# Substitutions in a minibinder against a Henriciella protein

The target is an endonuclease domain-containing protein from Henriciella.

Target sequence: MKPTEQQIDDMVAAFEDGILPGLVEEFEAQRLEGLRALLLECDSPIECKLAYALAAQRGNLMPYDWVAGTKRKYFAVLPASLQIIAQYPIGRYRVDFAIKAPLWNGPSLQIAIECDGHEFHERTKQQAARDRSKDRLLTQKGWTVLRFTGSEIHNKPAECAKDVSRTVETFLIDDWRRANG

Starting binder sequence: MLTPEELGENFKPQFRKFVQISTFLFKLMEREGISKEKAIEMAKKEIKKVRETPEFKEVEKKLREKMSDEEADYYEDLIEGVAIKLAEKLVRRA

In silico complex, binder last:
Amino acid sequence: MKPTEQQIDDMVAAFEDGILPGLVEEFEAQRLEGLRALLLECDSPIECKLAYALAAQRGNLMPYDWVAGTKRKYFAVLPASLQIIAQYPIGRYRVDFAIKAPLWNGPSLQIAIECDGHEFHERTKQQAARDRSKDRLLTQKGWTVLRFTGSEIHNKPAECAKDVSRTVETFLIDDWRRANG
Amino acid sequence: MLTPEELGENFKPQFRKFVQISTFLFKLMEREGISKEKAIEMAKKEIKKVRETPEFKEVEKKLREKMSDEEADYYEDLIEGVAIKLAEKLVRRA
Repeated sequence: MKPTEQQIDDMVAAFEDGILPGLVEEFEAQRLEGLRALLLECDSPIECKLAYALAAQRGNLMPYDWVAGTKRKYFAVLPASLQIIAQYPIGRYRVDFAIKAPLWNGPSLQIAIECDGHEFHERTKQQAARDRSKDRLLTQKGWTVLRFTGSEIHNKPAECAKDVSRTVETFLIDDWRRANG
Repeated sequence: MLTPEELGENFKPQFRKFVQISTFLFKLMEREGISKEKAIEMAKKEIKKVRETPEFKEVEKKLREKMSDEEADYYEDLIEGVAIKLAEKLVRRA
């Protein structure tokens, strides 16, 4: 026995009137818990500012759920939500944020976000060499790297977060097209 | 017969997954120009994968301890339909 369209519509109306406010409150509580956890893992004020901006993203394909670390165990179904993980280890390096999600048909989505604290002309030769070595390792392991300066994040944090969201959306759309032709 | 509150409580984690999947597909519909009917078809396909997970099978087991298999099947289909229609409304509000 299957529910009729009218029975479904009646239940949607009941959810909106009696249940949806409580579900929204629960979703917002989980989102705020995730933001708090992410902020506790940030190493600098600039990282915190970007974390806030990422959490504020609306109207994109990314779900609102994100977690610090590896705590989103029940989001196994693509593309239900994304994990945002602060201070994520990749090989011998650690990235400021990692975005991970399973994809429908391809390798998992892997985006590394780096918040640079200095301008190019102020970097030492040693620091520049290590940055290049890190980038090569990340590329070799299948990570897309997005770098933002402290100035970019300070002055235009929402634009930085929007660039991240566009990158995620591009991967999700491309993966969907491959899975569904 | 479950109330809306009981229905939500019995399916809470899976209902969220169903809404998230459906929200993604309705947003993709708008971006890629796919039909509403195709987006719903795709949402049901992805939700079926969630319904086949061990986590969902445990929910089914508990539900079937309270009611007949036919009643449980009805509510499982009901909550899926609710999640899809609610997701469509949420995309329109955003």

All structures and binding outcomes described here are computed predictions, and none comes from an experiment.

1. Following Q20P and Y74F, predicted binding is essentially unaltered, and the starting design remains the current lead. Binder position 20 trades a hydrogen bond to target D65 for contact with target F27. Without its hydroxyl, F74 loses the hydrogen bond to target Q7 and no longer reaches M1, but still rests on K2 and P3. Neither hydrogen bond appears essential.

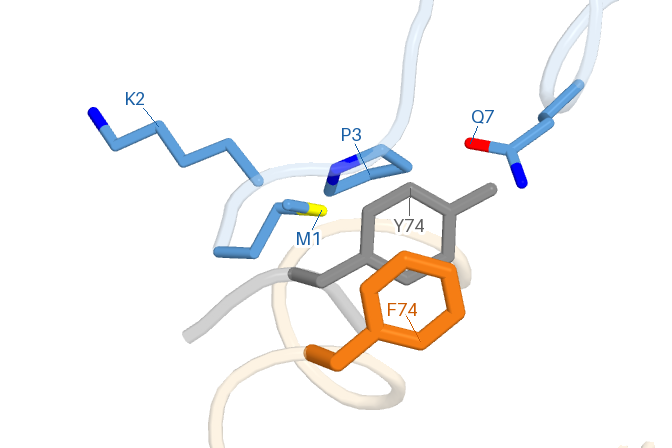
Y74F beside target M1, K2, P3 and Q7, with the old side chain gray, the new one orange and target residues blue. Each close-up shows one of several predicted models, with close polar atoms joined by dashes; the text follows the consensus of the predictions, so the two can differ.

2. Were the binder to take on P4D, F24D and I34V, the predicted result would be a large loss of binding. No reliable complex emerges. Binder P4 had touched target M11, A14 and F15, and F24 had lain against target L61, W104 and L172, while I34 had no consistent partner. Placing carboxylates on these two nonpolar patches is the likely cost.

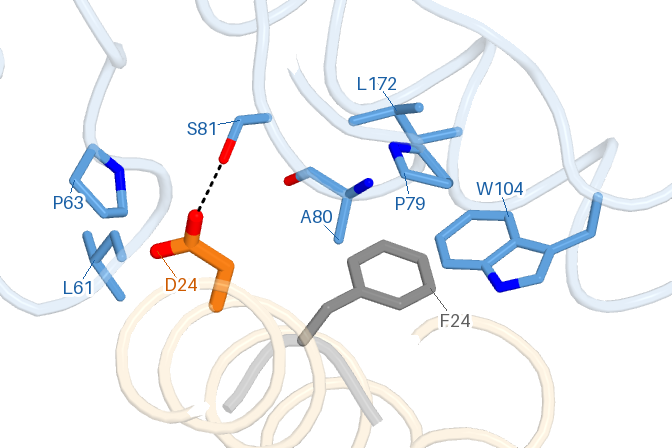
F24D with target L61, P79, W104 and L172.

3. The binder bearing V19R and L78F is predicted to hold the target better than the current lead, and replaces it. R19 reaches target F27 and Y64, where valine had no steady contact. In the binder's fourth helix, F78 keeps leucine's contacts with target P3, I8 and M11 and adds Q7. Both larger side chains cover more surface, so either may be responsible.

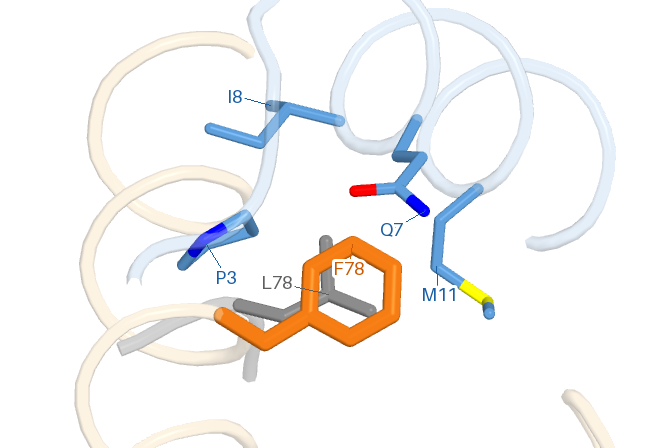
L78F with target P3, Q7, I8 and M11.

4. It seems from the prediction that R19Q, Q20M and F24Y, placed in the current lead, are highly unfavorable to binding. The binder cannot be positioned with confidence. R19 had contacted target F27 and Y64, Q20 had hydrogen-bonded to target S81, and F24 had sat among target W104, L172, I173 and W176. That greasy site may reject a hydroxyl, though the other substitutions could also contribute.

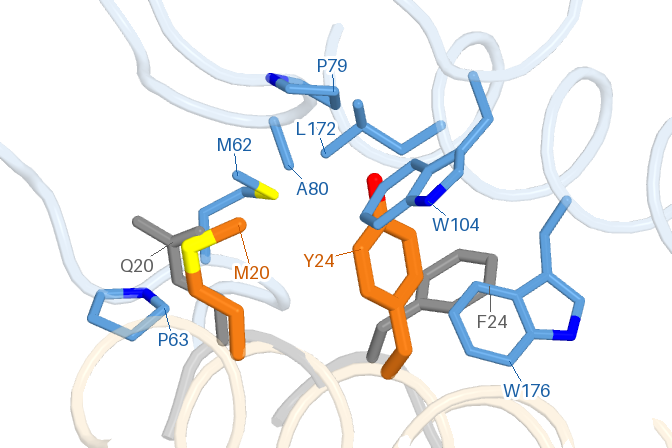
F24Y and Q20M with target M62, A80, W104, L172 and W176.

5. Model output for R16I and E32L: improved binding to the target, making this variant the current lead. I16 gives up arginine's contacts with target F27, Q30 and D65. L32 loses a salt bridge to target R177 but lies against W176 as well as I173, a nonpolar surface that plausibly suits leucine. The binder also shifts, and its K27 hydrogen-bonds to the backbone of target N60, so the gain cannot be assigned to one contact.

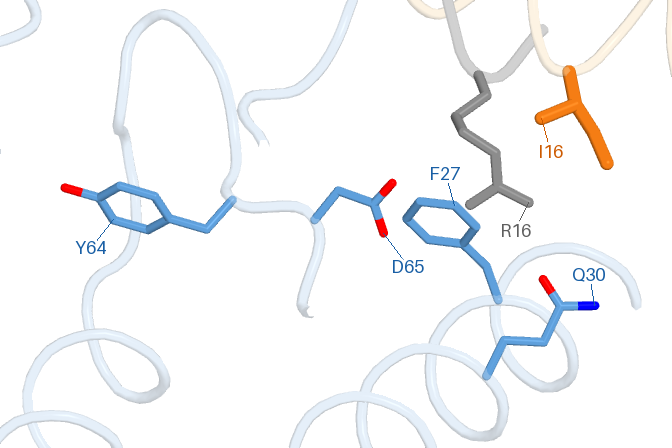
R16I with target F27, Q30, Y64 and D65.

6. Predicted binding after R31K and K85R is weaker. K31 retains the salt bridge to target E169 but loses arginine's hydrogen bond to the backbone of target G59. R85 still pairs with target E5 and D9, while touching V12 in place of I8. Both charges are conserved, so side-chain reach and hydrogen-bond geometry may matter.

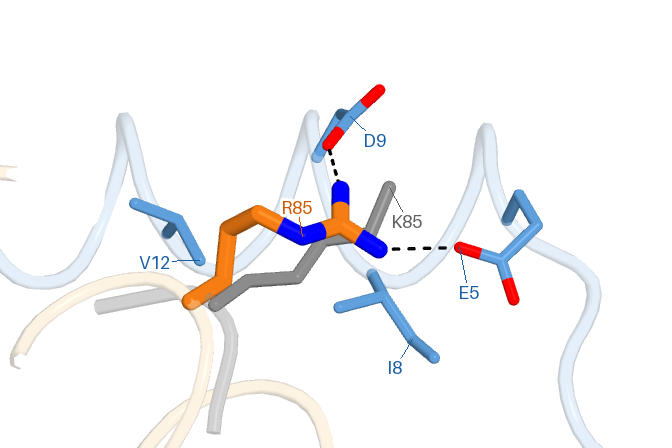
K85R with target E5, I8, D9 and V12.

7. Following L7F and R31K, predicted binding is reduced. Binder F7 meets target M11 and F15, just as leucine did. K31 again keeps the bridge to target E169 without the bond to G59. The repetition suggests that arginine's branched, hydrogen-bonding tip is useful here, although R31K is not tested alone.

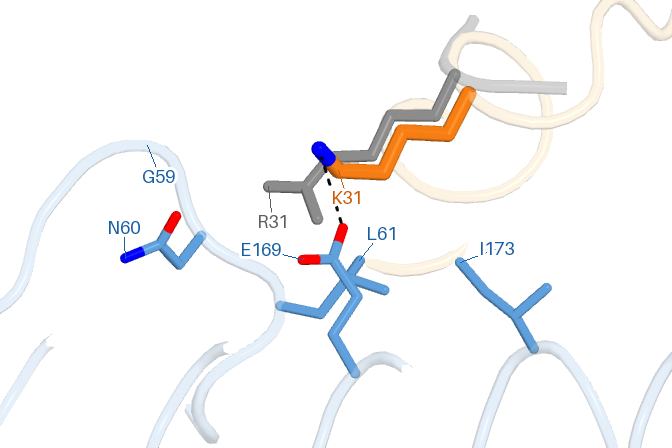
R31K with target G59, L61 and E169.

8. Were the binder to take on L7F, E46Q and K85R, a loss of binding would be expected. F7 keeps the same partners, and R85 adds target V12 while preserving its salt bridges. In the binder's second helix, Q46 still touches target W104 but loses glutamate's hydrogen bond to it and the contact with target L78. The neutral amide may be a poorer partner for the indole NH.

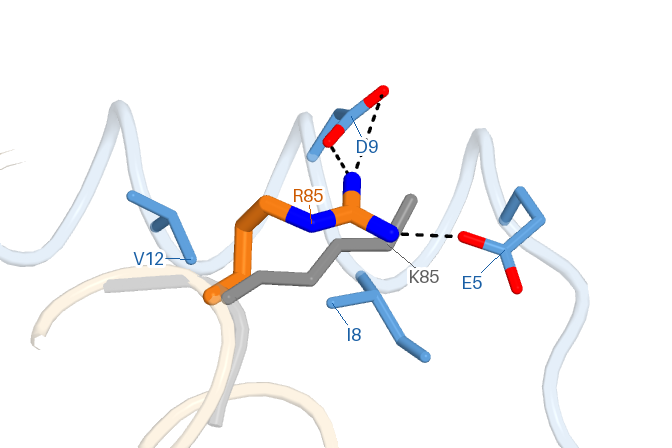
K85R with target E5, I8, D9 and V12.

9. The binder bearing L7F and E46Q is predicted to hold the target far worse than the current lead. F7 stays on target M11 and F15, and Q46 again lacks the hydrogen bond to target W104. This variant differs from the previous one only in retaining K85, so arginine at 85 softens the loss in this setting. The contacts do not clearly show why.

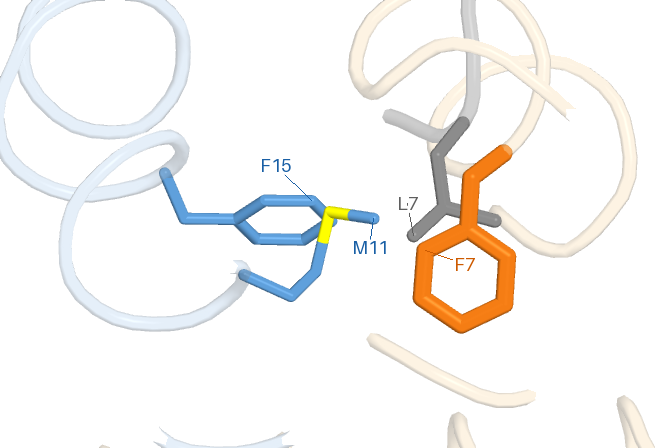
L7F with target M11 and F15.

10. It seems that K12P and Y74F are strongly unfavorable to predicted binding. The modelling settles on no dependable arrangement. Binder K12 had contacted target L23 and formed a salt bridge with E26, while binder Y74 lay on target K2 and P3. Since Y74F was tolerated in variant 1, suspicion falls on proline, which removes the charge and may distort the binder's first helix.

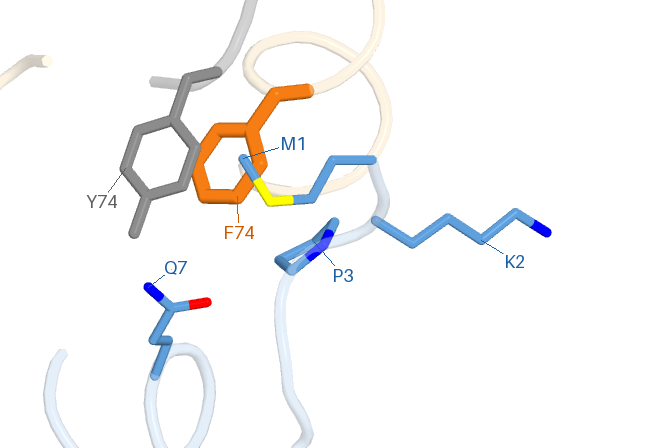
Y74F with target M1, K2, P3 and Q7.

11. Model output for M42F and K85R: severely impaired binding to the target. Binder F42 touches target W104 in addition to methionine's partner, W176, and R85 keeps its bridges to target E5 and D9. Elsewhere, binder L7 leaves target F15 and binder F24 leaves target M62. A rigid ring at 42 may disturb the fit despite its added contact.

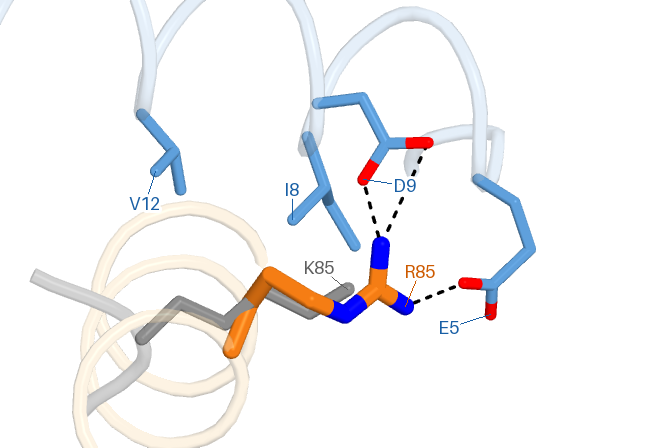
K85R with target E5, I8, D9 and V12.

12. Predicted binding after Q20P and K85R is much weaker, and no trustworthy complex is obtained. Binder Q20 had touched target A80, and K85 had paired with target E5 and D9. Proline could strain the first helix, but it was tolerated here in variant 1, so any penalty seems to depend on the surrounding sequence.

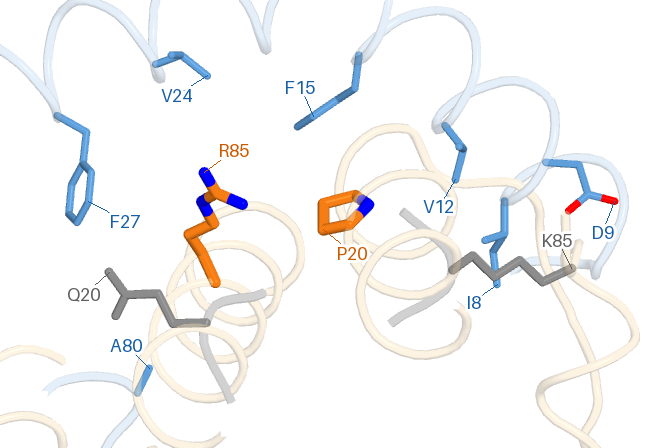
K85R and Q20P laid onto the earlier design's pose, with target I8, D9, V12, F27 and A80.

13. Following I34G and Y74Q, predicted binding is sharply reduced, leaving the binder's placement uncertain. In the current lead, the binder's loop residue I34 rests on target W176 and its Y74 on target K2 and P3. Glycine removes one side chain and glutamine replaces the ring of the other, probably weakening both patches.

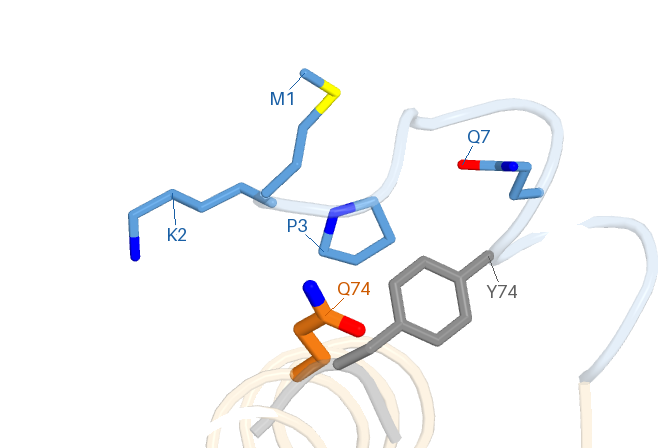
Y74Q with target M1, K2, P3 and Q7.

14. Were the binder to take on E46Q, Y74F and K85R, the prediction would be a large loss of binding. F74 and R85 preserve their predecessors' contacts. Q46 now keeps the hydrogen bond to target W104 and adds W176, but leaves target L78, while binder F24 loses W104. A missing hydrogen bond therefore cannot explain every E46Q result, and altered packing around W104 may contribute.

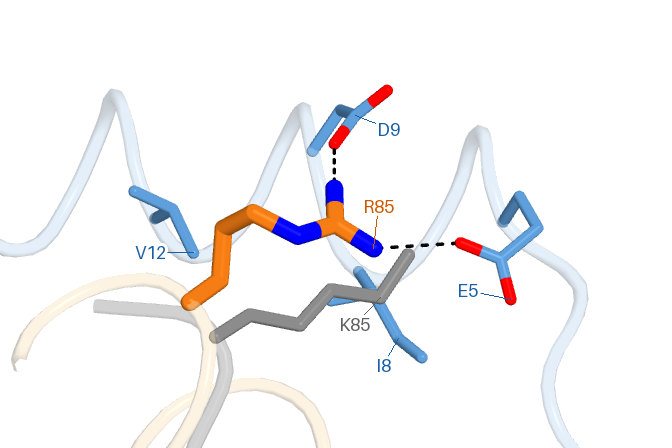
K85R with target E5, I8, D9 and V12.

15. The binder bearing Y74R and G81K is expected to hold the target far worse than the current lead. R74 abandons target K2 and P3 and only grazes M1, whereas K81 makes fuller contact with target I8 than glycine did. A flexible cation near target K2 is probably a poor substitute for a ring lying against proline.

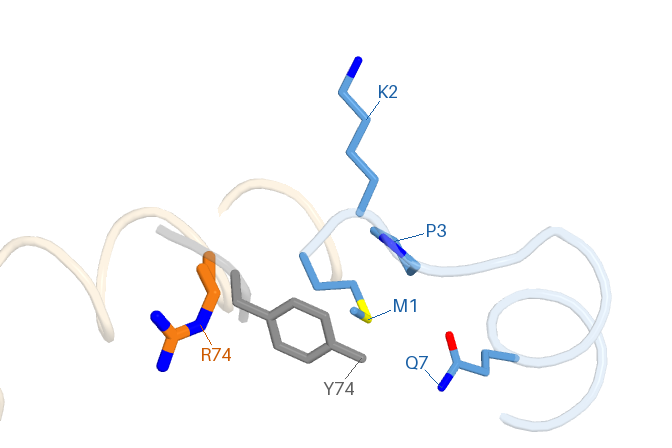
Y74R with target M1, K2, P3 and Q7.

16. It seems that E46A and L86D, placed in the current lead, are unfavorable to predicted binding. A46 touches target W104 but cannot hydrogen-bond to it, and loses target L78. D86 surrenders leucine's contacts with target V12, E16 and L20 and sets a negative charge near E16. Lost packing and repulsion are both plausible causes.

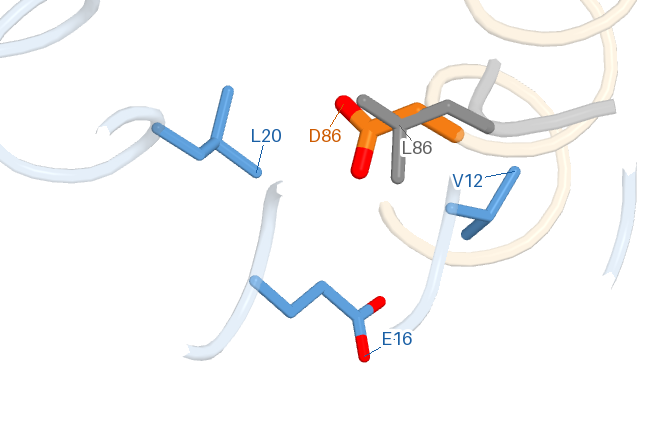
L86D with target V12, E16 and L20.

17. Model output for E46L, Y74L and D77E: greatly impaired binding to the target, with no credible binding position. Leucine cannot accept the hydrogen bond that binder E46 receives from target W104. The other substitutions remove the ring beside target K2 and P3 and lengthen the acid that touches P3. Their effects cannot be separated.

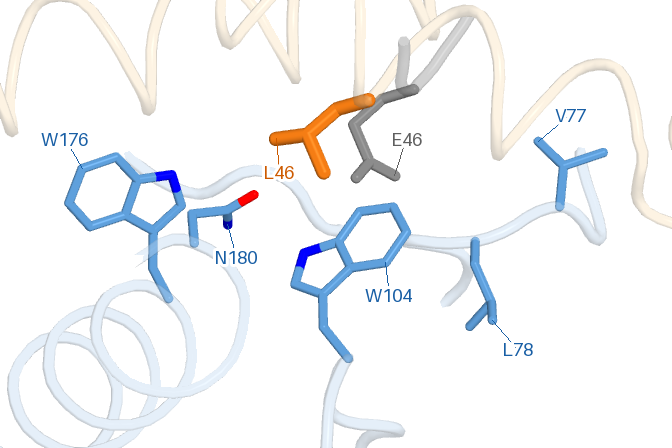
E46L with target V77, L78, W104 and W176.

18. Predicted binding after L7F, I16R and Y74F is stronger, and this variant becomes the current lead. The restored R16 contacts target F27 and hydrogen-bonds to Q30, while binder K12 and F15 also gain F27. F7 and F74 keep their predecessors' partners. Renewed packing around F27 is the likeliest explanation, and suggests that variant 5 gained through E32L rather than R16I, although neither is isolated.

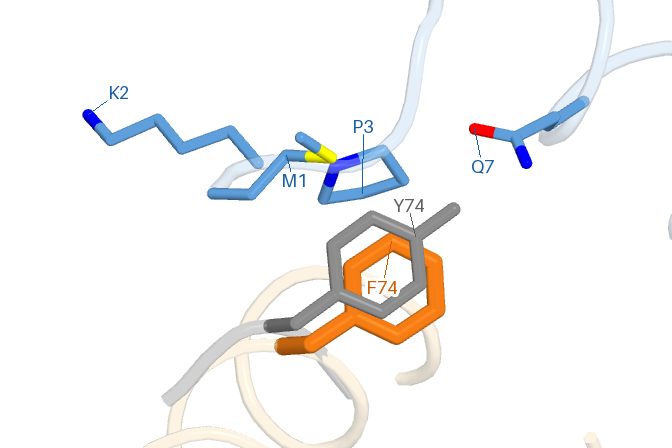
Y74F with target M1, K2, P3 and Q7.

Variant 18 is the best design overall, with a confidently modelled interface and far better predicted binding than the start. It carries L7F, V19R, E32L, Y74F and L78F.

Final binder sequence: MLTPEEFGENFKPQFRKFRQISTFLFKLMERLGISKEKAIEMAKKEIKKVRETPEFKEVEKKLREKMSDEEADFYEDFIEGVAIKLAEKLVRRA

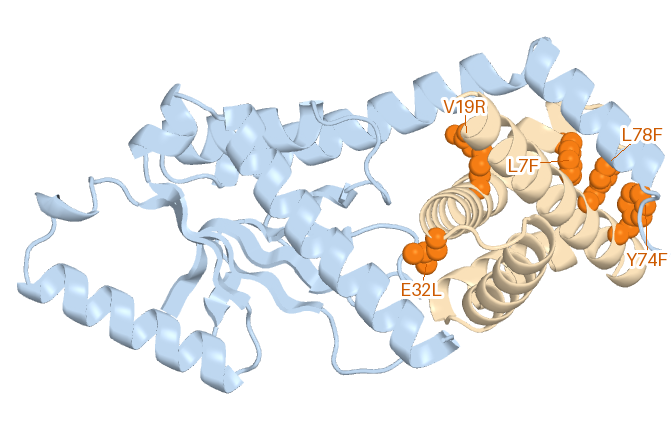
The whole final complex, with the target pale blue, the binder pale orange and side chains that differ from the start shown as orange spheres.

The predictions favor a binder that covers two largely nonpolar regions. Along the target's N-terminal segment, from P3 to F27, they favor aromatic rings at binder positions 15, 74 and 78 and hydrophobic side chains at 7, 82 and 86. Position 74 accepts phenylalanine or tyrosine. Around target L61, W104 and W176, they favor binder F24, supported by L28, L32, I34 and M42.

The preferred polar partners are binder K12 for target E26, R16 for Q30, R31 for E169, E46 for W104, K85 for E5 and D9, and K89 for E16. Binder K27 bonds to the backbone of target N60.

The predictions argue against acids at binder positions 4, 24 and 86, proline at 12, nonaromatic residues at 74, and replacement of F24, R31, I34, M42 or E46. Proline at 20 and arginine at 85 depend on context. Because every variant combines substitutions, these preferences remain inferences.